# Side-chain replacements in a nanobody against HmoA

The target was the heme-degrading monooxygenase HmoA from Pseudomonadota.

Target sequence: MIGEVVVIGDLKLRDGVQAEEYDRLGERMYGIVSGLPGFLSLKSFKADDGEELTVFRFASEEALEAWRTHPEHVETMKRGHAEFYSSGFLQICKVIREVGPFKHA

Starting nanobody (VHH), numbered sequentially along the chain: QLQLQESGPGLVKPSETLSLTCTVSGGSITEKYKLWGWIRQPPGKGLEWIGHINYVLRAFYNPSLENRVTISVDTSKNQFSLKLSSVTAADTAVYYCARIRFSMRSRFEVAVRGQGTLVTVSS

Backbone model:
Amino acid sequence: MIGEVVVIGDLKLRDGVQAEEYDRLGERMYGIVSGLPGFLSLKSFKADDGEELTVFRFASEEALEAWRTHPEHVETMKRGHAEFYSSGFLQICKVIREVGPFKHA
Amino acid sequence: QLQLQESGPGLVKPSETLSLTCTVSGGSITEKYKLWGWIRQPPGKGLEWIGHINYVLRAFYNPSLENRVTISVDTSKNQFSLKLSSVTAADTAVYYCARIRFSMRSRFEVAVRGQGTLVTVSS
Repeated sequence: MIGEVVVIGDLKLRDGVQAEEYDRLGERMYGIVSGLPGFLSLKSFKADDGEELTVFRFASEEALEAWRTHPEHVETMKRGHAEFYSSGFLQICKVIREVGPFKHA
Repeated sequence: QLQLQESGPGLVKPSETLSLTCTVSGGSITEKYKLWGWIRQPPGKGLEWIGHINYVLRAFYNPSLENRVTISVDTSKNQFSLKLSSVTAADTAVYYCARIRFSMRSRFEVAVRGQGTLVTVSS
């Protein structure tokens, strides 16, 4: 939909990150974001060359802002940059044009 | 100790609705941030995610099934249910209910799984 926000990115883990702790934090983060008004979806993709990409979709910038500023998310991201992630990127996009969804017989 | 038990008919006629219930014991289905879901394994194939429902009762479905699937919760019985409409032979599978865990590394994982129940769609 026009006005939706799409966050596209990847965050790469450092060698030796304790998988159990990282996974526990991820479960809590998904529990929070998926309960927020205006969260639409989270989906991850893996390319043939092994590149991974995660896509979040939100109904509006306001919906994304509620996630971005959520206190537990903010704290977890600070910890992620300090302890878990070696590199990464995020691109925050607005849907300015939409074609489809199409359905043909 | 958390335990999940599937119940429901093992035989469903084509075009009808497959209906299963998962009874949860040793934990509360309304526990904050917990996910509850359904997966299936068709004969000779890998596991297929059907969908999950979160603690605020919002459901998320496999796009290939979303037209036909409903996951719902009965908090008074500590149960969640699957309805899959308009079934065909392709829906024959072992169905499992599960506590689903989100992982940033592997996405959705099965944290605790029921024993599984075979549902056969008889043509």

Every structure and every effect on binding described here came from computation, and none was measured in an experiment.

## Round 1: Y33->F and R105->K

Replacing Y33->F in CDR1 and R105->K in CDR3 left computed binding about level with the starting design, which remained the baseline. F33 lay against target R28, G31 and I32 as the tyrosine had, suggesting that the hydroxyl was dispensable. K105 still met target L13 but lost the arginine's contact with target Y22 and its salt bridge to D23.

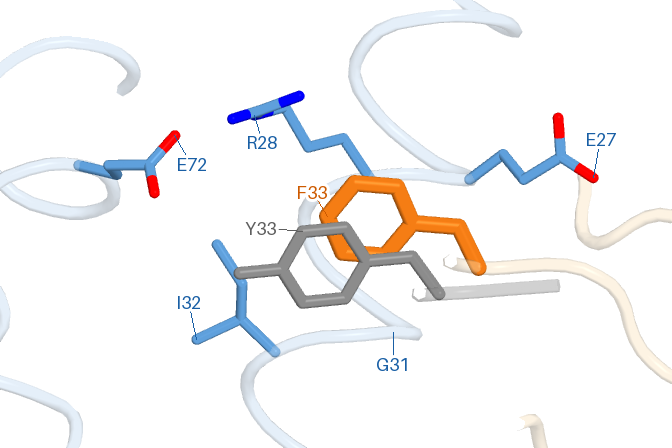
Y33->F, with the old side chain in gray, the new one in orange and target residues, including R28, G31 and I32, in blue. Here and below, any dashes link polar atoms that lie close in one sampled model; the text counts only contacts that most of the models share.

## Round 2: Y33->R

With Y33->R, computed binding went down sharply. The tyrosine had rested on the target helix at R28, G31 and I32, whereas the arginine could not be placed reliably. A flexible, positively charged side chain probably suited this spot poorly, since target R28 carried the same charge.

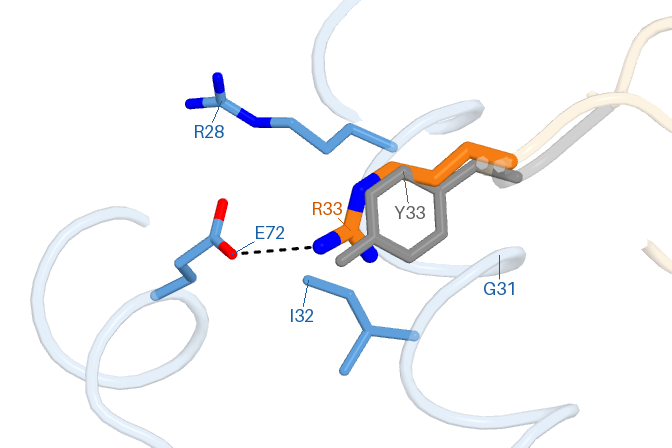
Y33->R beside target R28, G31, I32 and E72.

## Round 3: N54->Q

The CDR2 replacement N54->Q was predicted to diminish binding. N54 had hydrogen-bonded to both the backbone and the side chain of target S34. Glutamine, longer by one methylene, kept the side-chain bond but moved its backbone bond to target G31, against which it also leaned. The shorter amide apparently matched the spacing better.

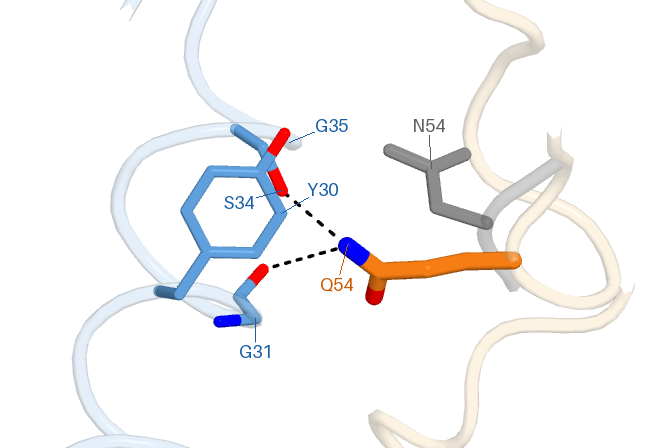
N54->Q near target Y30, G31, S34 and G35.

## Round 4: Y33->G

Y33->G ranked lower than the baseline. Without the ring that had covered target R28, G31 and I32, the glycine only grazed target E27, R28 and G31, and the lost packing was the likely cost. Nearby, binder K32 gained a salt bridge to target E72 but also approached the like charge of target R28.

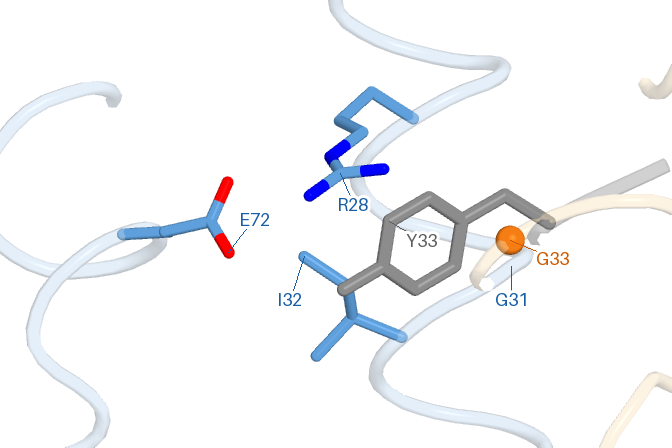
Y33->G facing target R28, G31, I32 and E72.

## Round 5: R58->F

In CDR2, R58->F was computed to be unfavorable. The arginine had donated a hydrogen bond to the backbone of target F39. Phenylalanine, whose side chain has no donor, settled against target G35 instead. Added contacts from binder Y33 to target E72 and from binder V56 to target G35 evidently did not compensate for the exchange.

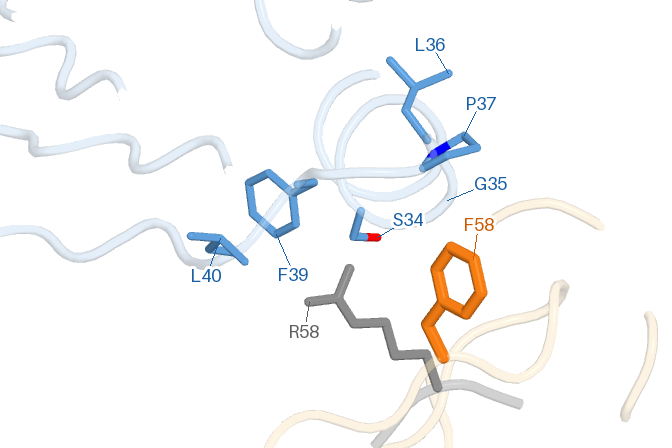
R58->F with target G35, F39 and neighboring residues.

## Round 6: R105->G and R107->P

Computed binding went down when CDR3 received R105->G and R107->P. Neither new residue held a lasting contact, so the interactions of R105 with target L13, Y22 and D23 disappeared, as did those of R107 with target S44. Binder N54 also lost its bond to the target S34 side chain. Glycine loosens a backbone and proline restricts it, so altered loop geometry may have contributed.

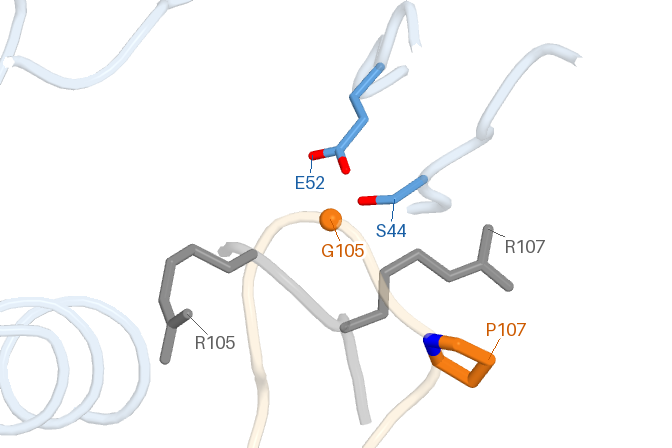
R105->G and R107->P near target S44 and E52, with the old binder superimposed on the new pose.

## Round 7: R58->W and R107->L

The pair R58->W and R107->L ranked lower. W58 spread over target G35, L36 and P37 in place of bonding to the F39 backbone. L107 touched target K43 and S44 but gave up the hydrogen bond to the S44 backbone. Both replacements traded polar bonds for nonpolar contact, and their separate shares of the loss were unknown.

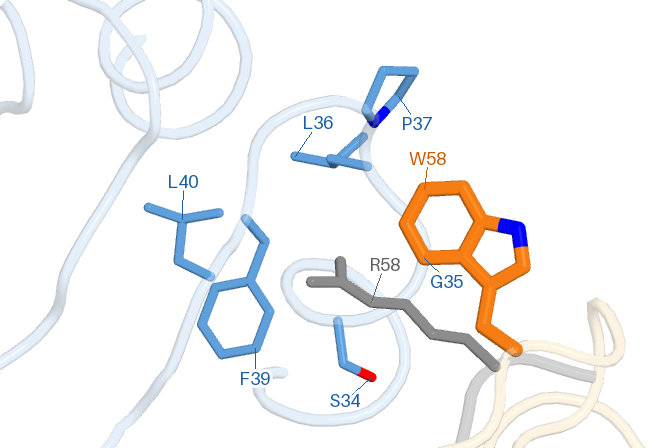
R58->W alongside target G35, L36, P37 and F39.

## Round 8: S103->D and F108->Y

Together, S103->D and F108->Y in CDR3 made little difference to predicted binding and were not kept. D103 lost the serine's hydrogen bond to target D23, and Y108 lost the phenylalanine's contact with target Y30. The pose shifted, and binder H52 no longer bonded to target Y30. Gains elsewhere, including a salt bridge from binder R101 to target E27, may have balanced these losses.

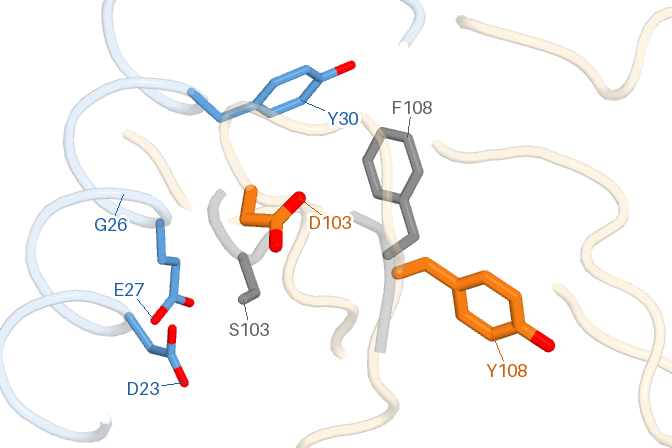
S103->D and F108->Y with target D23, G26, E27 and Y30.

## Round 9: R58->V and R107->K

A design carrying R58->V and R107->K ranked about even with the baseline, which stayed in place. V58 merely brushed target S34, while K107 remained against target S44. The arginines' hydrogen bonds to the target F39 and S44 backbones were gone, so neither seemed indispensable in this combination. The lost bond alone therefore probably did not explain round 5, where aromatic bulk may also have mattered.

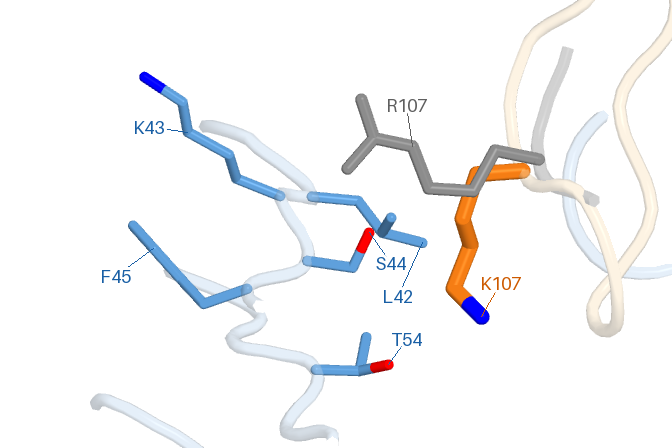
R107->K by target L42, K43, S44, F45 and T54.

## Round 10: F60->K and F108->P

Combining F60->K in CDR2 with F108->P in CDR3 was predicted to diminish binding. K60 exchanged the ring's contacts with target S34 and F39 for a hydrogen bond to the L40 backbone, and P108 let go of target Y30. The pose moved, costing binder H52, N54 and R58 hydrogen bonds. Removing either ring, or both, could have unsettled the interface.

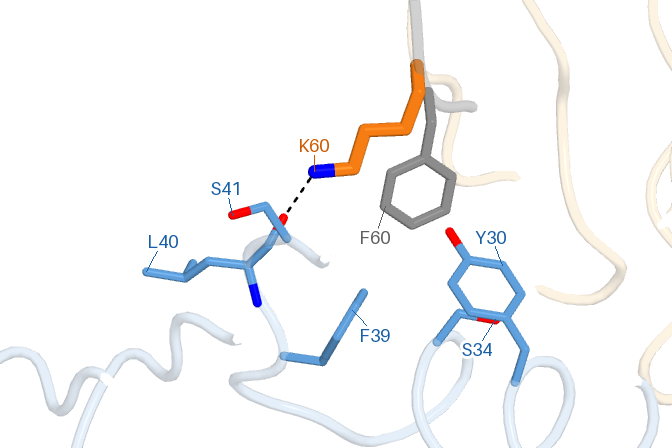
F60->K among target Y30, S34, F39, L40 and S41.

## Round 11: M104->F

Computed binding went up with M104->F in CDR3, and this design became the baseline. The methionine had contacted target Y22, while the phenylalanine reached target G26 and F56 as well. A broad, rigid ring probably filled this largely nonpolar site more completely. Next door, binder S103 stayed against target D23 but lost its hydrogen bond there.

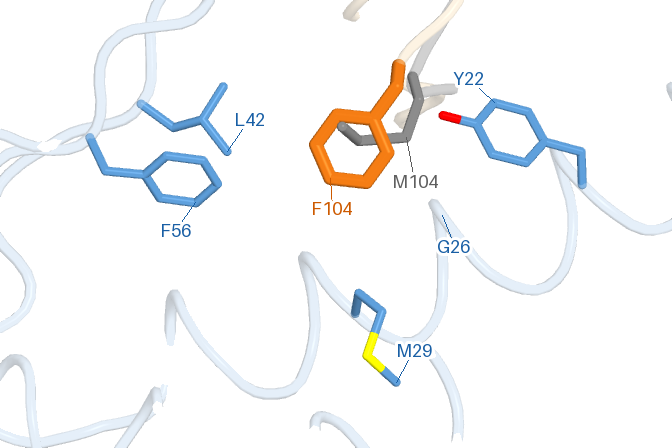
M104->F with target Y22, G26, M29, L42 and F56.

## Round 12: R58->L and F104->I

R58->L with F104->I ranked far lower than the new baseline. L58 lost the bond to the target F39 backbone and only skimmed S34. I104 retained target Y22 but not G26 or F56, consistent with a shorter, branched side chain covering less surface. The large drop could not be assigned to either replacement alone.

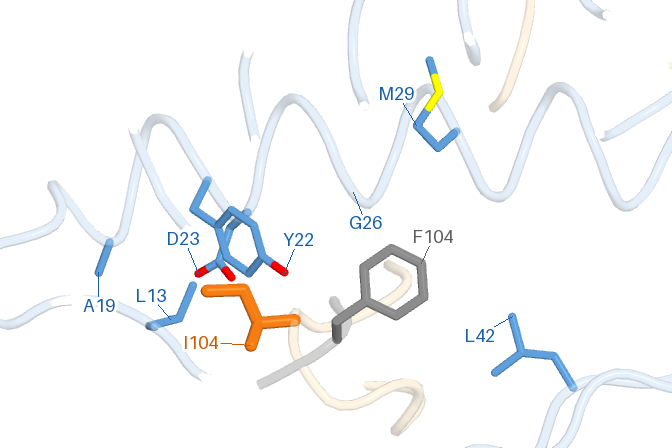
F104->I near target residues including A19, Y22, D23 and G26.

## Round 13: Y33->F and R58->K

The replacements Y33->F and R58->K were computed to be roughly neutral and were not carried forward. F33 again preserved the contacts with target R28, G31 and I32, and K58 maintained the hydrogen bond to the target F39 backbone. Each kept the relevant chemistry, an aromatic ring or a long cationic donor, which plausibly explained the tie.

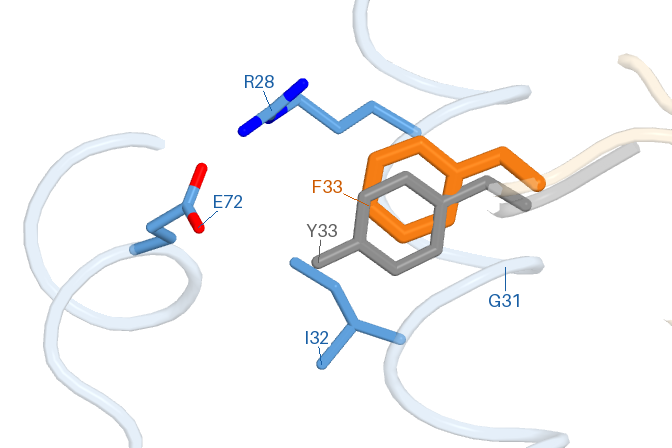
Y33->F next to target R28, G31, I32 and E72.

## Round 14: R101->Y

R101->Y in CDR3 was computed to be unfavorable. Both side chains lay against target E27, and binder K34 even gained a salt bridge to that residue, so the contacts offered no clear explanation. One possibility was that a positive charge at 101 complemented the acidic helix face formed by target D23 and E27.

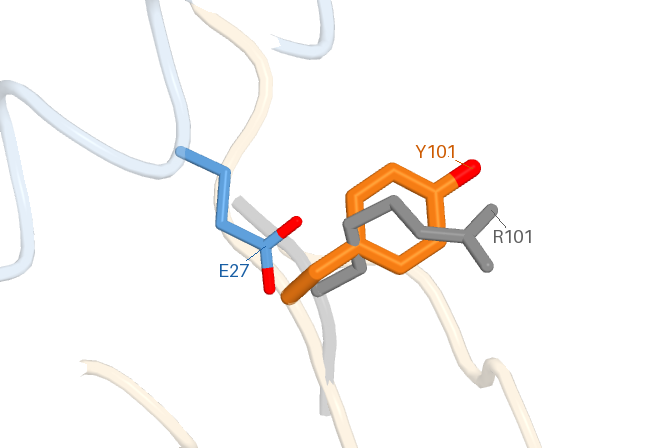
R101->Y beside target E27.

## Round 15: Y33->D and F104->I

With Y33->D and F104->I, computed binding went down. D33 formed a salt bridge with target R28 but abandoned G31 and I32, and binder K32 came close to the like charge of target R28. I104 touched target Y22 and G26 without reaching F56. The new charge pair apparently could not make up for the combined loss of aromatic surface.

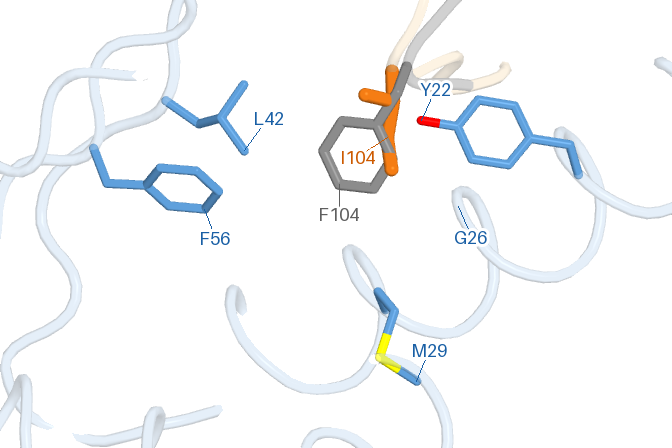
F104->I among target Y22, G26, M29, L42 and F56.

## Round 16: I29->V and V110->A

I29->V in CDR1 and V110->A in CDR3 were together predicted to boost binding, and both entered the baseline. Neither position had a persistent target contact before or after. Elsewhere, binder H52 gained packing against target Y30, binder R58 bonded to the target L40 backbone, and binder R101 met target D23, while binder F104 lost touch with target G26 and F56. The smaller side chains may have let the loops settle differently, though neither replacement was tested alone.

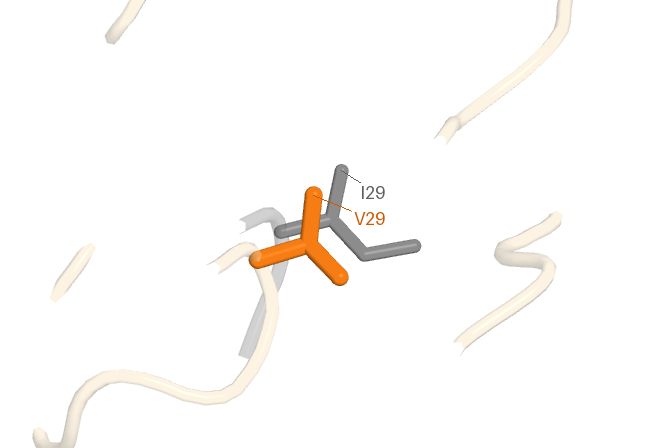
I29->V, with no target residue near enough to be drawn.

## Round 17: Y55->F and R58->Q

The CDR2 pair Y55->F and R58->Q was computed to be strongly unfavorable. Y55 had rested on target G35, whereas F55 made only glancing contact with G31 and G35. Q58 lost the arginine's bonds to the target F39 and L40 backbones, and binder H52 parted from target Y30. The loop's hold seemed to have loosened broadly, through either replacement or both.

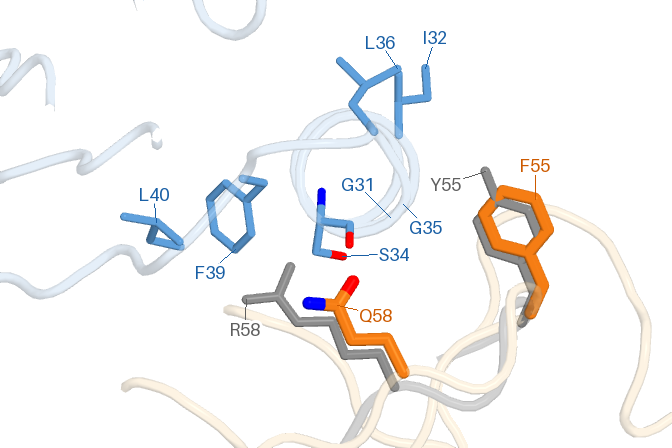
Y55->F and R58->Q with target residues including G31, S34, G35, F39 and L40.

## Round 18: Y55->N

On its own, Y55->N ranked far lower. The asparagine lost the tyrosine's contact with target G35 and found no stable substitute. Glycine leaves the backbone exposed as a surface on which a ring can lie, and a short polar side chain probably could not cover it.

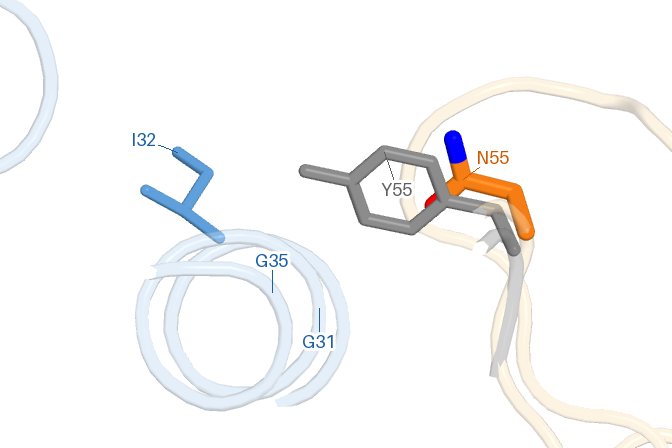
Y55->N near target G31, I32 and G35.

## Round 19: N54->D

N54->D was predicted to diminish binding greatly. The asparagine had hydrogen-bonded to the backbone of target S34, which the aspartate hardly contacted. Aspartate is similar in size but is charged and lacks the amide donor, a likely reason for the loss. Binder R58 also lost its bond to target L40, and binder F104 its contact with target A19 and bond to D23, although binder R105 gained a salt bridge to target D23.

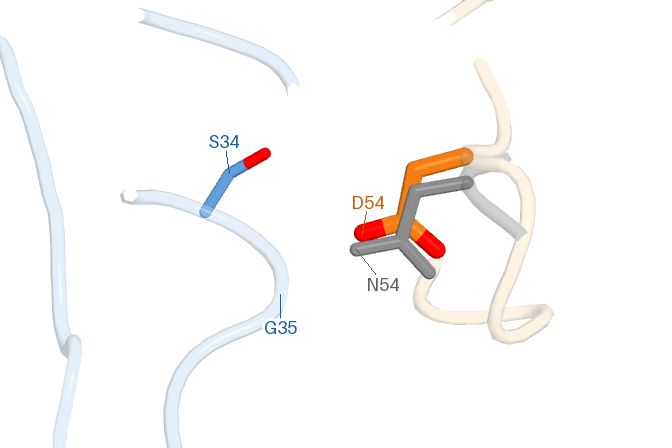
N54->D beside target S34 and G35.

## The final design

The best design was that of round 16, which carried I29->V, M104->F and V110->A and ranked far higher than the start in predicted binding.

Final sequence: QLQLQESGPGLVKPSETLSLTCTVSGGSVTEKYKLWGWIRQPPGKGLEWIGHINYVLRAFYNPSLENRVTISVDTSKNQFSLKLSSVTAADTAVYYCARIRFSFRSRFEAAVRGQGTLVTVSS

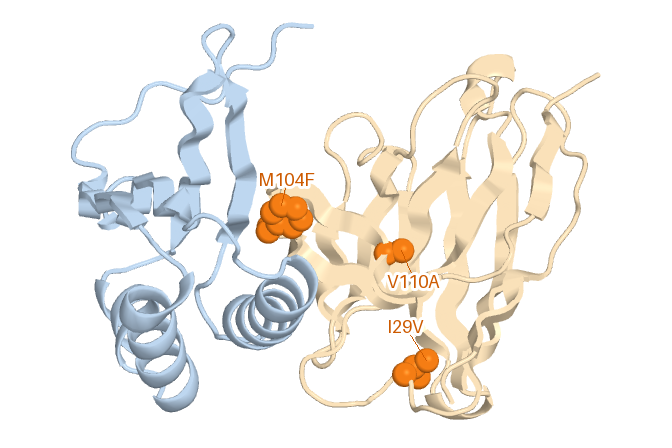
The final complex, with the target in pale blue, the binder in pale orange and the side chains that differ from the start as orange spheres.

## What this target wanted from a binder

The predictions favored aromatic side chains along the target's helical surface. In the confidently modelled final interface, binder Y33 covered target R28, G31 and I32, binder Y55 lay on target G35, and binder F104 met target A19, Y22 and D23. Phenylalanine appeared to serve equally well at 33 and outranked methionine at 104. Binder L35, H52, F102 and F108 gathered around target Y30, and binder F60 contacted target S34 and F39, although none of these binder positions was varied alone.

Among polar residues, the predictions favored asparagine at binder 54, seemingly for its short reach and its ability to donate to the target S34 backbone. At 58, arginine or lysine bonded to the target F39 backbone, though valine was tolerated in one pairing. Binder R99 and R101 supplied positive charges opposite target E27 and D23, respectively. Away from the contact surface, the smaller V29 and A110 were favored as a pair.

The predictions argued against arginine or glycine at binder 33, glutamine or aspartate at 54, asparagine at 55, phenylalanine at 58 and tyrosine at 101. Isoleucine at 104 and proline at 107 or 108 also looked worth avoiding, with less certainty because they appeared only in paired replacements.